# Minibinder design against a phage protein

The target is a phage protein, or possibly one domain of it.

Target sequence: MENIRQLPIMLNESGDLVIKRTDNEIIERLFALVQTQFATQNNMLEEVGQDVGKLGEAIGSFDTRLTEAQLANVASKLIRGQLQQERHEKAKFFVENTVQLTIETVEGTKSNLEQAVRELIKKDTTRVMRQITSYVKQQLGLESIDNIPNGLVPKHGQLLKELTWRKLDNYMEKGEL

Starting design, a 63-residue minibinder: MLREIFRRLVERLRRSPDDARRIVDEAMRTFRERGRENGHPPSSLELRFVRRFFRVVAAVLVS

Predicted starting complex, target first:
Amino acid sequence: MENIRQLPIMLNESGDLVIKRTDNEIIERLFALVQTQFATQNNMLEEVGQDVGKLGEAIGSFDTRLTEAQLANVASKLIRGQLQQERHEKAKFFVENTVQLTIETVEGTKSNLEQAVRELIKKDTTRVMRQITSYVKQQLGLESIDNIPNGLVPKHGQLLKELTWRKLDNYMEKGEL
Amino acid sequence: MLREIFRRLVERLRRSPDDARRIVDEAMRTFRERGRENGHPPSSLELRFVRRFFRVVAAVLVS
């Protein structure tokens, strides 16, 4: 039967509508074809599901390895130089902000006073810088600031943003001069 | 507040340079006391820096 115009129904000698015996064979073949299609689709879905599972495992493994690499790899010399400059600028801010407004009250005084205060600021910036470096090193759990891993660079910036005189002084009283 | 303390420090140093040590010590006492009254006592880092600052100013103004 090549198209739907061949119907499996005929009239018998009594005028009854009957289904020919070959109609059961056609129905059985259609059912078998449908079962084969479902089995094929099931196998394809199973393979897709396995492939998605393998992809999920690969993504999870890659993410784990990426995180481990970021924590194992030391930040570049350029990045460490930038971090050192950030610590220096923070130290300079603490020192200069403390004295900035008071210098104005001696305007018209000796120019060597301004030079002496600039030298004091430079010296004390260096002193505070050492303490900030020690604080950040301790907070990050590092034995050397030069070994800072890439994964901790954002936390370094956050520590400086949140740092105050009081936090730095509290750190100094617990352990170091 | 530090600006007021510093202004008085400079005035006293100009009038009585021979009393520089006592004037610095009094300025430091005032700085500590006003920090405490404001509920923000200065940290020991702040106290050491401010004392060095006052001593440098005194050394320059007295010489």
């Amino acid at each position: 039967m090549e198209n739907i115009r061949q119907l499996p129904i005929m009239l018998n000698e009594s005028g009854d509508l009957v289904i020919k015996r070959t109609d059961n064979e056609i129905i059985e073949r259609l059912f078998a074809l449908v079962q084969t299609q479902f089995a094929t689709q099931n196998n394809m879905l199973e393979e897709v599901g396995q492939d998605v599972g393998k992809l999920g495992e690969a993504i999870g493994s890659f993410d784990t390895r990426l995180t481990e690499a970021q924590l194992a790899n030391v930040a570049s010399k350029l990045i460490r130089g930038q971090l050192q400059q950030e610590r220096h600028e923070k130290a300079k801010f603490f020192v200069e902000n403390t004295v900035q407004l008071t210098i104005e009250t001696v305007e018209g005084t000796k120019s060597n006073l301004e030079q002496a205060v600039r030298e004091l600021i430079k010296k004390d910036t260096t002193r505070v810088m050492r303490q900030i470096t020690s604080y950040v090193k301790q907070q990050l759990g590092l034995e050397s600031i030069d070994n800072i891993p890439n994964g901790l660079v954002p936390k370094h910036g956050q520590l400086l943003k949140e740092l105050t005189w009081r936090k730095l002084d509290n750190y100094m009283e617990k352990g170091e001069l | 507040m530090l600006r007021e303390i510093f202004r008085r420090l400079v005035e006293r140093l100009r009038r009585s340079p021979d009393d520089a040590r006592r004037i610095v010590d009094e300025a430091m006492r005032t700085f500590r006391e006003r920090g405490r009254e404001n509920g923000h006592p200065p940290s020991s880092l702040e106290l050491r820096f401010v004392r060095r600052f006052f001593r440098v100013v005194a050394a320059v103004l007295v010489s």

The site is mostly helical. It combines nonpolar residues, including Val99, Leu113, Val117, Leu120 and Trp165, with charged ones, including Asp124, Arg127, Arg166 and Asp169. The binder meets it with helix 1, helix 3 and the loop leading into helix 3.

All structures and binding outcomes here are computed, and none has been checked by experiment. Each variant is built on the best design so far, called the reference, and compared with it. Residues numbered up to 63 are the binder's, and higher numbers are the target's.

## 1. Positions 43 and 44

Provided threonine is in place of Ser43 and proline in place of Ser44, the predicted hold on the target stays about the same. Position 43 moves from the target's Asp169 to Trp165 and Arg166. Proline only rests against Asp169, giving up serine's hydrogen bonds to that residue and Glu173. Gains and losses may cancel, and the starting design remains the reference.

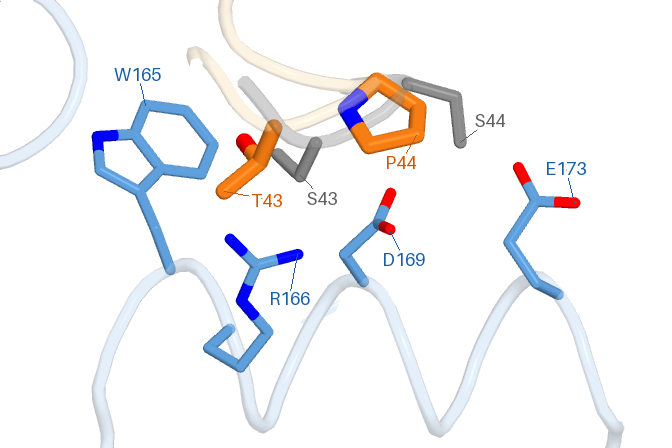
Threonine in place of Ser43 and proline in place of Ser44, with old side chains gray, new ones orange, and target residues Trp165, Arg166, Asp169 and Glu173 blue. Throughout, dashed lines are the polar contacts of just the one model drawn; the text follows the consensus of the predictions, so the two can differ.

## 2. Positions 45 and 49

Given arginine in place of Leu45 and isoleucine in place of Phe49, the model expects diminished binding and cannot place the variant confidently. Leu45 normally lies against the target's Trp165, Leu168, Asp169 and Met172. A charge may suit that largely nonpolar pocket poorly, though Phe49's contacts are altered too. Neither change is kept.

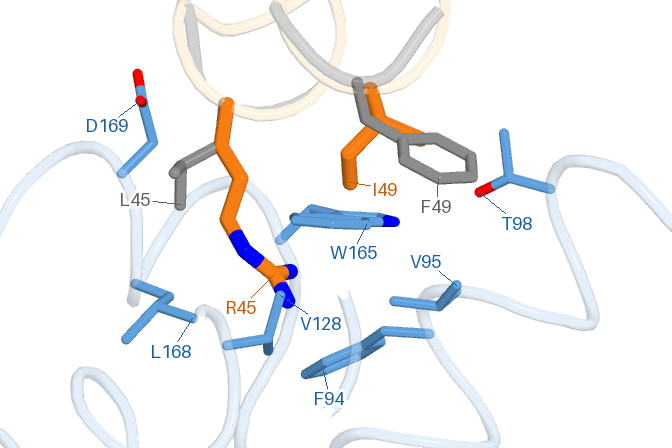
Arginine in place of Leu45 and isoleucine in place of Phe49, overlaid on the reference pose near target Val95, Thr98 and Trp165.

## 3. Positions 43 and 44

With valine in place of Ser43 and histidine in place of Ser44, predicted binding comes out weaker than for the reference, with no reliable pose. Both serines touch the target's Asp169. Losing their small hydroxyl side chains may disturb the start of helix 3, and the pair is dropped.

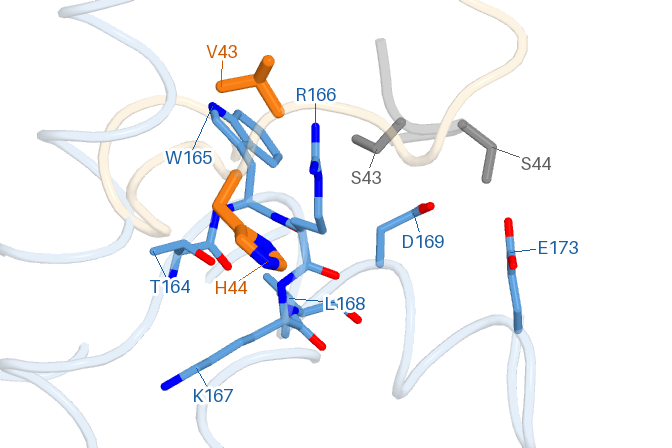
Valine in place of Ser43 and histidine in place of Ser44, overlaid on the reference pose near target Arg166, Asp169 and Glu173.

## 4. Positions 43 and 49

For modelled binding, threonine in place of Ser43 with valine in place of Phe49 is highly beneficial. Thr43 adds the target's Trp165 and Arg166 while keeping Asp169. Val49 touches only Thr98, whereas the ring also reached Val95, Val99, Leu120 and Asp124. The binder's Arg52 gains Leu120, and Ser44 loses its side-chain hydrogen bond to Asp169.

Removing the bulky ring may let helix 3 settle better, but neither change is tested alone. This variant becomes the reference.

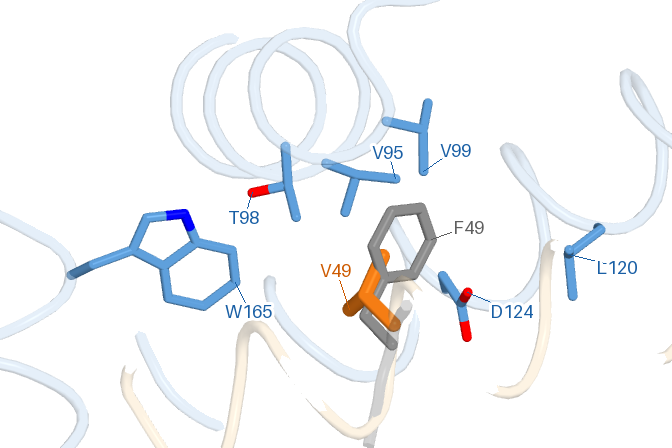
Valine in place of Phe49, with target Val95, Thr98, Val99, Leu120 and Asp124.

## 5. Positions 6, 45 and 53

With tryptophan in place of Phe6, tyrosine in place of Leu45 and valine in place of Phe53, the binder is predicted to grip far worse, and its placement is uncertain. Tyrosine may crowd the pocket by the target's Trp165, while valine may fall short of Val99 and Val117. Phe6's contact with Thr105 is also at stake. All three changes are discarded.

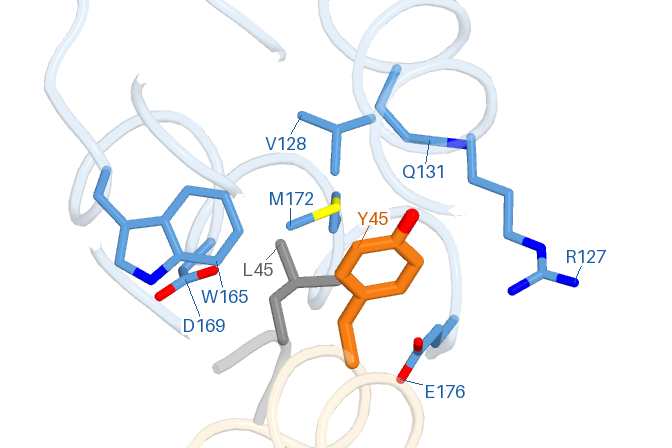
Tyrosine in place of Leu45, with target Val128, Trp165, Asp169 and Met172.

## 6. Position 53

Due to leucine in place of Phe53, the modelled interaction is reinforced. Leucine keeps the target's Val99 and Val117 and adds Leu120. Its branched, flexible side chain seems to fit this aliphatic patch better than a flat ring. The gain belongs to this single change, which joins the reference.

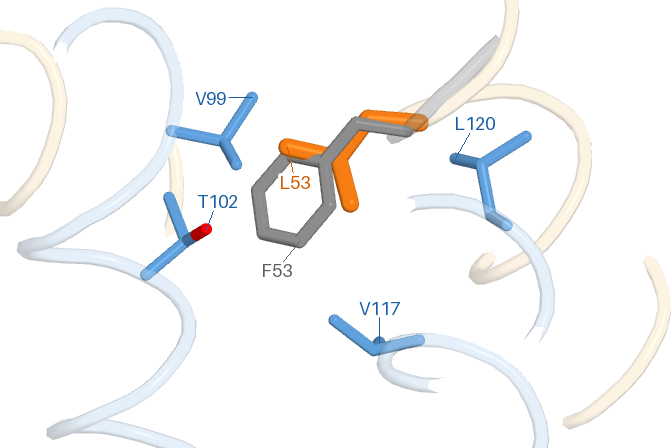
Leucine in place of Phe53, with target Val99, Thr102, Val117 and Leu120.

## 7. Positions 44 and 52

Provided asparagine is in place of Ser44 and tryptophan in place of Arg52, the predicted hold loosens sharply, leaving no dependable pose. Arg52 forms a salt bridge with the target's Asp124, which tryptophan cannot reproduce. Asparagine may also disturb position 44's backbone hydrogen bond to Asp169. The reference stands.

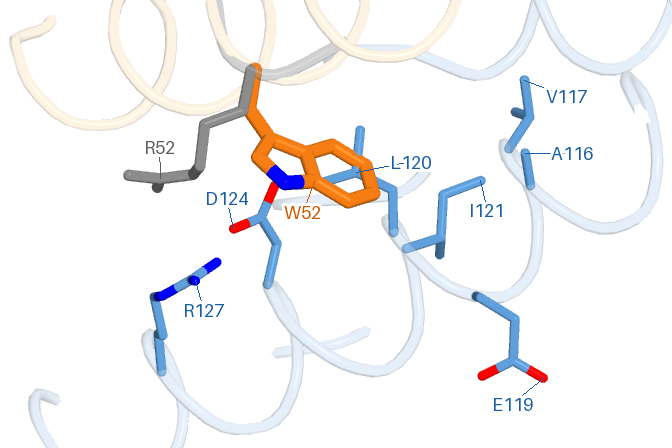
Tryptophan in place of Arg52, overlaid on the reference pose near target Leu120, Asp124 and Arg127.

## 8. Positions 46, 53 and 60

Given aspartate in place of Glu46, valine in place of Leu53 and alanine in place of Val60, the model expects greatly diminished binding and finds no convincing pose. Each side chain shortens, plausibly pulling away from the target: position 46 from Trp165, position 53 from the Val117 patch, and position 60 from Asn112 and Leu113. None is kept.

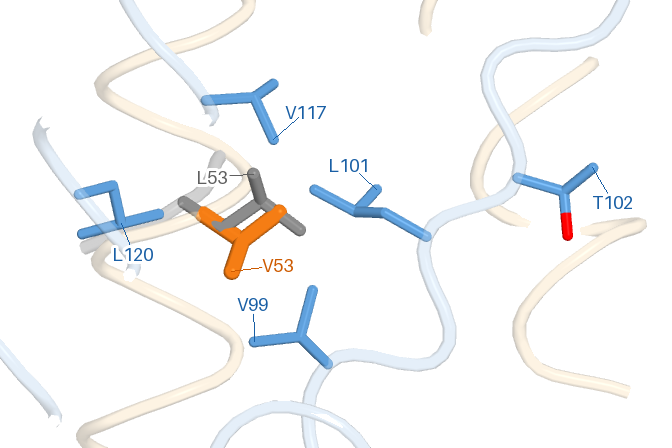
Valine in place of Leu53, with target Val99, Val117 and Leu120.

## 9. Positions 45, 46 and 61

With glutamate in place of Leu45, asparagine in place of Glu46 and phenylalanine in place of Leu61, predicted binding comes out much weaker, without a trustworthy pose. Glutamate would bring negative charge beside the target's Asp169 and remove nonpolar packing on Trp165 and Leu168. That is a likely cause, although Glu46 also touches Trp165 and Leu61 grazes Leu113. The variant is set aside.

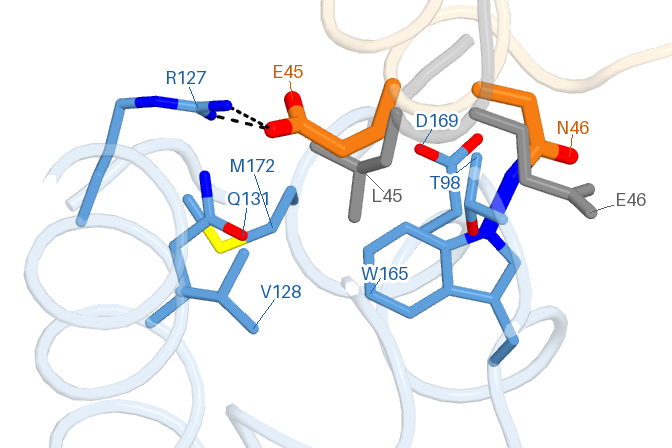
Glutamate in place of Leu45 and asparagine in place of Glu46, with target Thr98, Trp165 and Asp169.

## 10. Positions 50 and 60

For modelled binding, glutamate in place of Val50 with isoleucine in place of Val60 is very harmful, and no clear pose emerges. Val50 only brushes the target's Thr98, so a charge there might instead upset the binder's own packing. Isoleucine might crowd Asn112 and Leu113. The contacts do not settle the cause, and both valines stay.

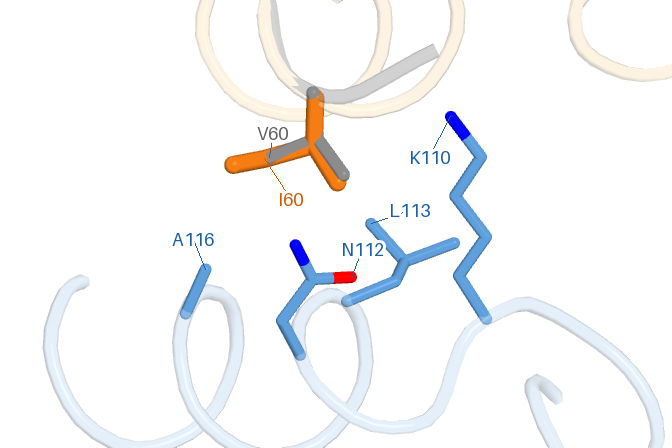
Isoleucine in place of Val60, with target Lys110, Asn112, Leu113 and Ala116.

## 11. Positions 2, 46 and 49

With methionine in place of Leu2, glutamine in place of Glu46 and isoleucine in place of Val49, the binder is predicted to grip better. Met2 keeps the target's Val99 and trades Thr102 for Gln100. Neutral Gln46 adds Thr98 to its Trp165 contact, while the longer Ile49 leaves Thr98 for Asp124 and Trp165. The group may fill the space around Trp165 more fully, and all three changes are carried forward.

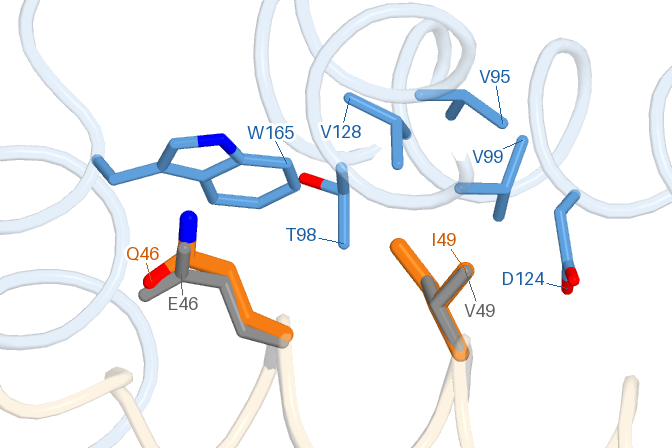
Isoleucine in place of Val49 and glutamine in place of Glu46, with target Thr98, Asp124 and Trp165.

## 12. Positions 21 and 62

Due to glutamate in place of Arg21 and leucine in place of Val62, the modelled interaction is undermined. Neither position touches the target consistently, before or after, so the contacts offer no explanation. The reference is unchanged.

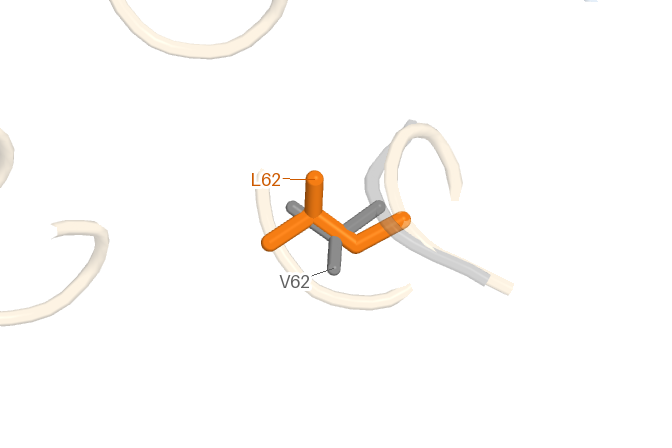
Leucine in place of Val62, with no target residue near enough to draw.

## 13. Positions 31, 49 and 55

Provided tyrosine is in place of Phe31, valine in place of Ile49 and serine in place of Arg55, the predicted hold is about the same. Val49 returns from the target's Asp124 and Trp165 to Thr98, which Tyr31 now grazes. Position 55 makes no lasting contact either way. Position 49 appears to accept either branched residue, and the reference keeps isoleucine.

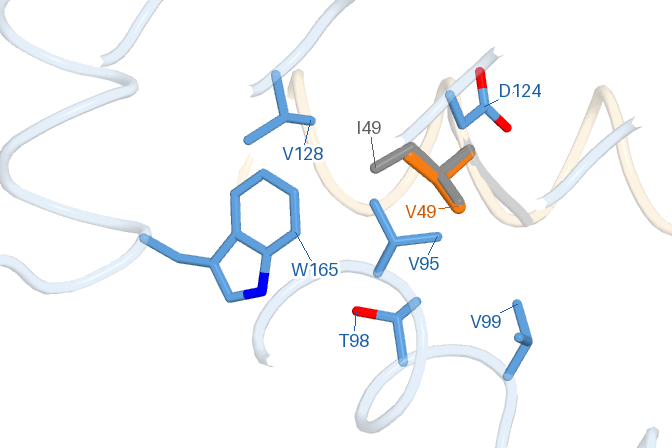
Valine in place of Ile49, with target Thr98, Asp124 and Trp165.

## 14. Position 52

Given tyrosine in place of Arg52, the model expects greatly diminished binding and cannot settle on a pose. Arginine lies along the target's Leu120 and Arg127 while pairing with Asp124. This lone change shows that the position matters, and suggests that the salt bridge and long, flexible side chain outweigh any repulsion from Arg127. Arginine stays.

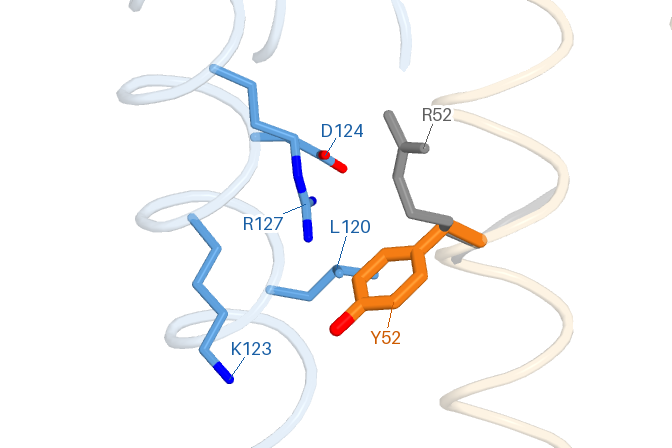
Tyrosine in place of Arg52, overlaid on the reference pose near target Leu120, Asp124 and Arg127.

## 15. Positions 3, 14 and 48

With methionine in place of Arg3, valine in place of Arg14 and methionine in place of Arg48, predicted binding comes out weaker. Position 3 still skims the target's Thr105, but faint contacts from position 14 to Thr109 and position 48 to Glu176 disappear. These losses explain little, though removing positive charge could reduce attraction to nearby acidic residues. The arginines are retained.

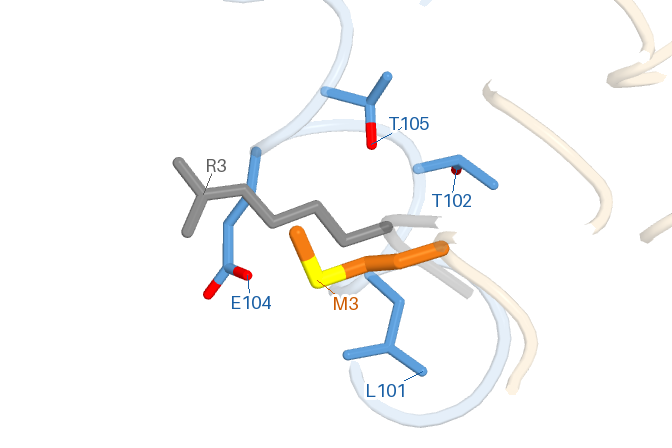
Methionine in place of Arg3, with target Thr102, Glu104 and Thr105.

## 16. Positions 43 and 52

For modelled binding, tryptophan in place of Thr43 with histidine in place of Arg52 is very harmful. Trp43 loses the target's Trp165, and His52 offers Asp124 a hydrogen bond instead of a salt bridge. Although Ile49 gains Thr98, Pro41 loses its backbone hydrogen bond to Arg166, Leu45 its packing on Asp169, and Leu53 its contact with Val117. The binder seems to shift in its site, and the variant is dropped.

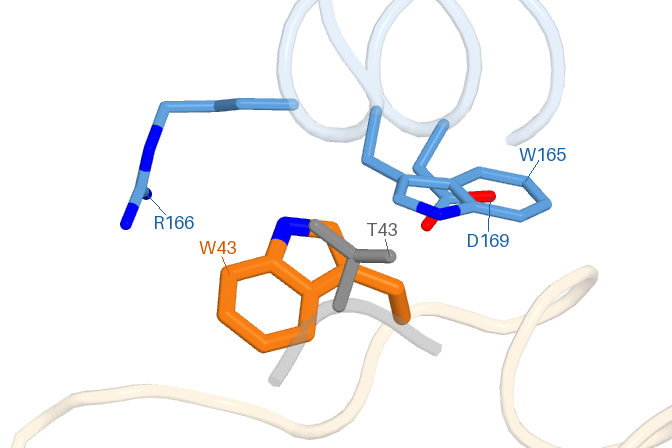
Tryptophan in place of Thr43, with target Trp165, Arg166 and Asp169.

## 17. Positions 6, 45 and 53

With leucine in place of Phe6, methionine in place of Leu45 and isoleucine in place of Leu53, the binder is predicted to grip worse. Leu6 keeps the target's Val106. Met45 keeps Trp165 and reaches Val128 and Met172, but loses Leu168 and Asp169, including the backbone hydrogen bond. Ile53 loses Val117.

New contacts, Arg3 against Thr105 and a hydrogen bond from Gln46 to Thr98, do not appear to compensate. Shape probably matters even among nonpolar residues, and the reference stands.

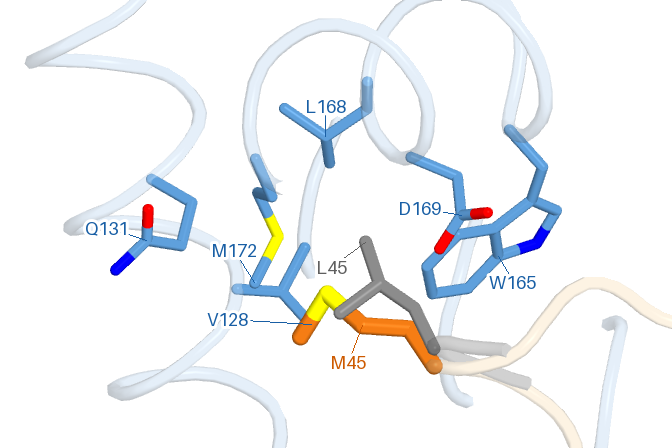
Methionine in place of Leu45, with target Val128, Trp165, Leu168, Asp169 and Met172.

## 18. Positions 2, 45 and 52

Due to phenylalanine in place of Met2, histidine in place of Leu45 and valine in place of Arg52, the modelled interaction is severely undermined and the pose is unresolved. Valine cannot pair with the target's Asp124, histidine puts a polar ring by Trp165 and Leu168, and phenylalanine adds bulk near Val99. Any of these could contribute, and none is kept.

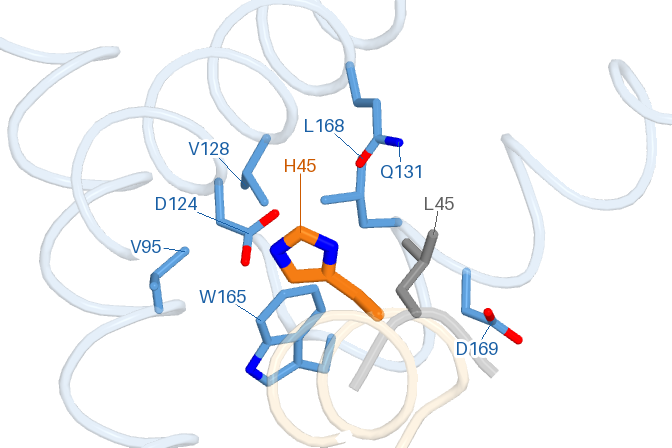
Histidine in place of Leu45, overlaid on the reference pose near target Trp165, Leu168 and Asp169.

## 19. Positions 6, 43 and 63

Provided tryptophan is in place of Phe6, glutamine in place of Thr43 and tryptophan in place of Ser63, the predicted hold loosens. Trp6 adds the target's Leu101, Gln43 keeps threonine's partners, and Gln46 gains a hydrogen bond to Thr98. However, backbone hydrogen bonds vanish from Pro41 to Arg166 and from position 63 to Lys110. Losing these anchors at both ends of helix 3 may outweigh the gains, and the reference stays.

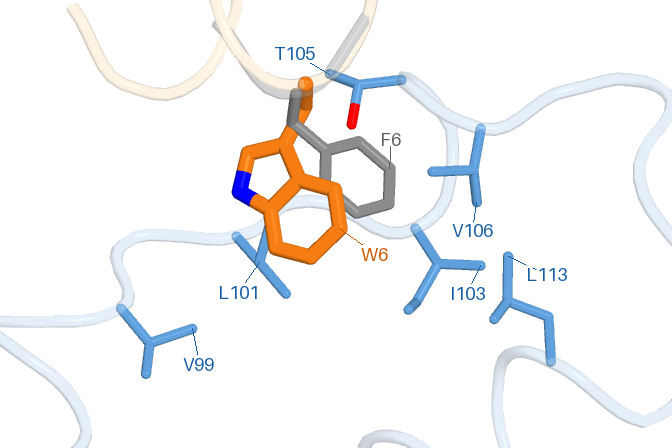
Tryptophan in place of Phe6, with target Leu101, Thr105 and Val106.

## The best design and what the target favors

The best design is variant 11, which has a confidently modelled interface and is predicted to bind far better than the start. It carries Met2, Thr43, Gln46, Ile49 and Leu53.

Final sequence: MMREIFRRLVERLRRSPDDARRIVDEAMRTFRERGRENGHPPTSLQLRIVRRLFRVVAAVLVS

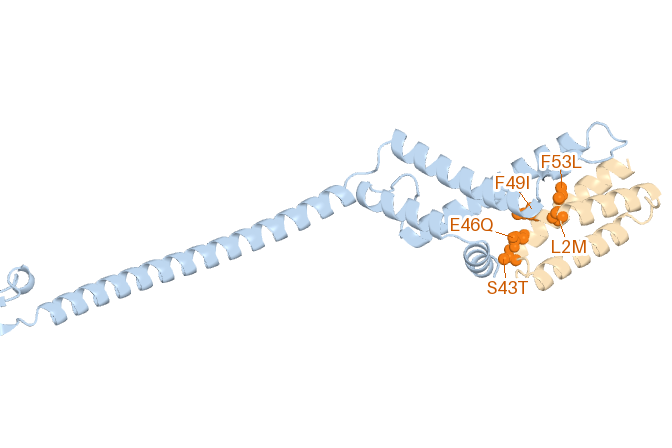
The final complex, with the target pale blue, the binder pale orange and side chains that differ from the start as orange spheres.

The predictions favor an interface carried by helix 3 and lined with medium-sized aliphatic side chains. Leu45 sits against the target's Trp165 and Leu168, isoleucine or valine occupies position 49, and Leu53 meets Val99, Val117 and Leu120. Val56, Val57 and Val60 continue the strip toward Ala116 and Leu113, while Met2 and Phe6 on helix 1 cover Val99 and Val106.

The favored polar features are Arg52 paired with the target's Asp124, Thr43 and Gln46 beside Trp165, and backbone hydrogen bonds to Arg166, Asp169 and Lys110. The single changes give the clearest guidance: leucine over phenylalanine at 53, and arginine over tyrosine at 52.

The predictions argue against replacing Arg52, putting charges or rings at 45, using valine or isoleucine at 53, and adding bulk at 43 or 63. Apart from Arg52, these cautions rest on combined changes and are less certain.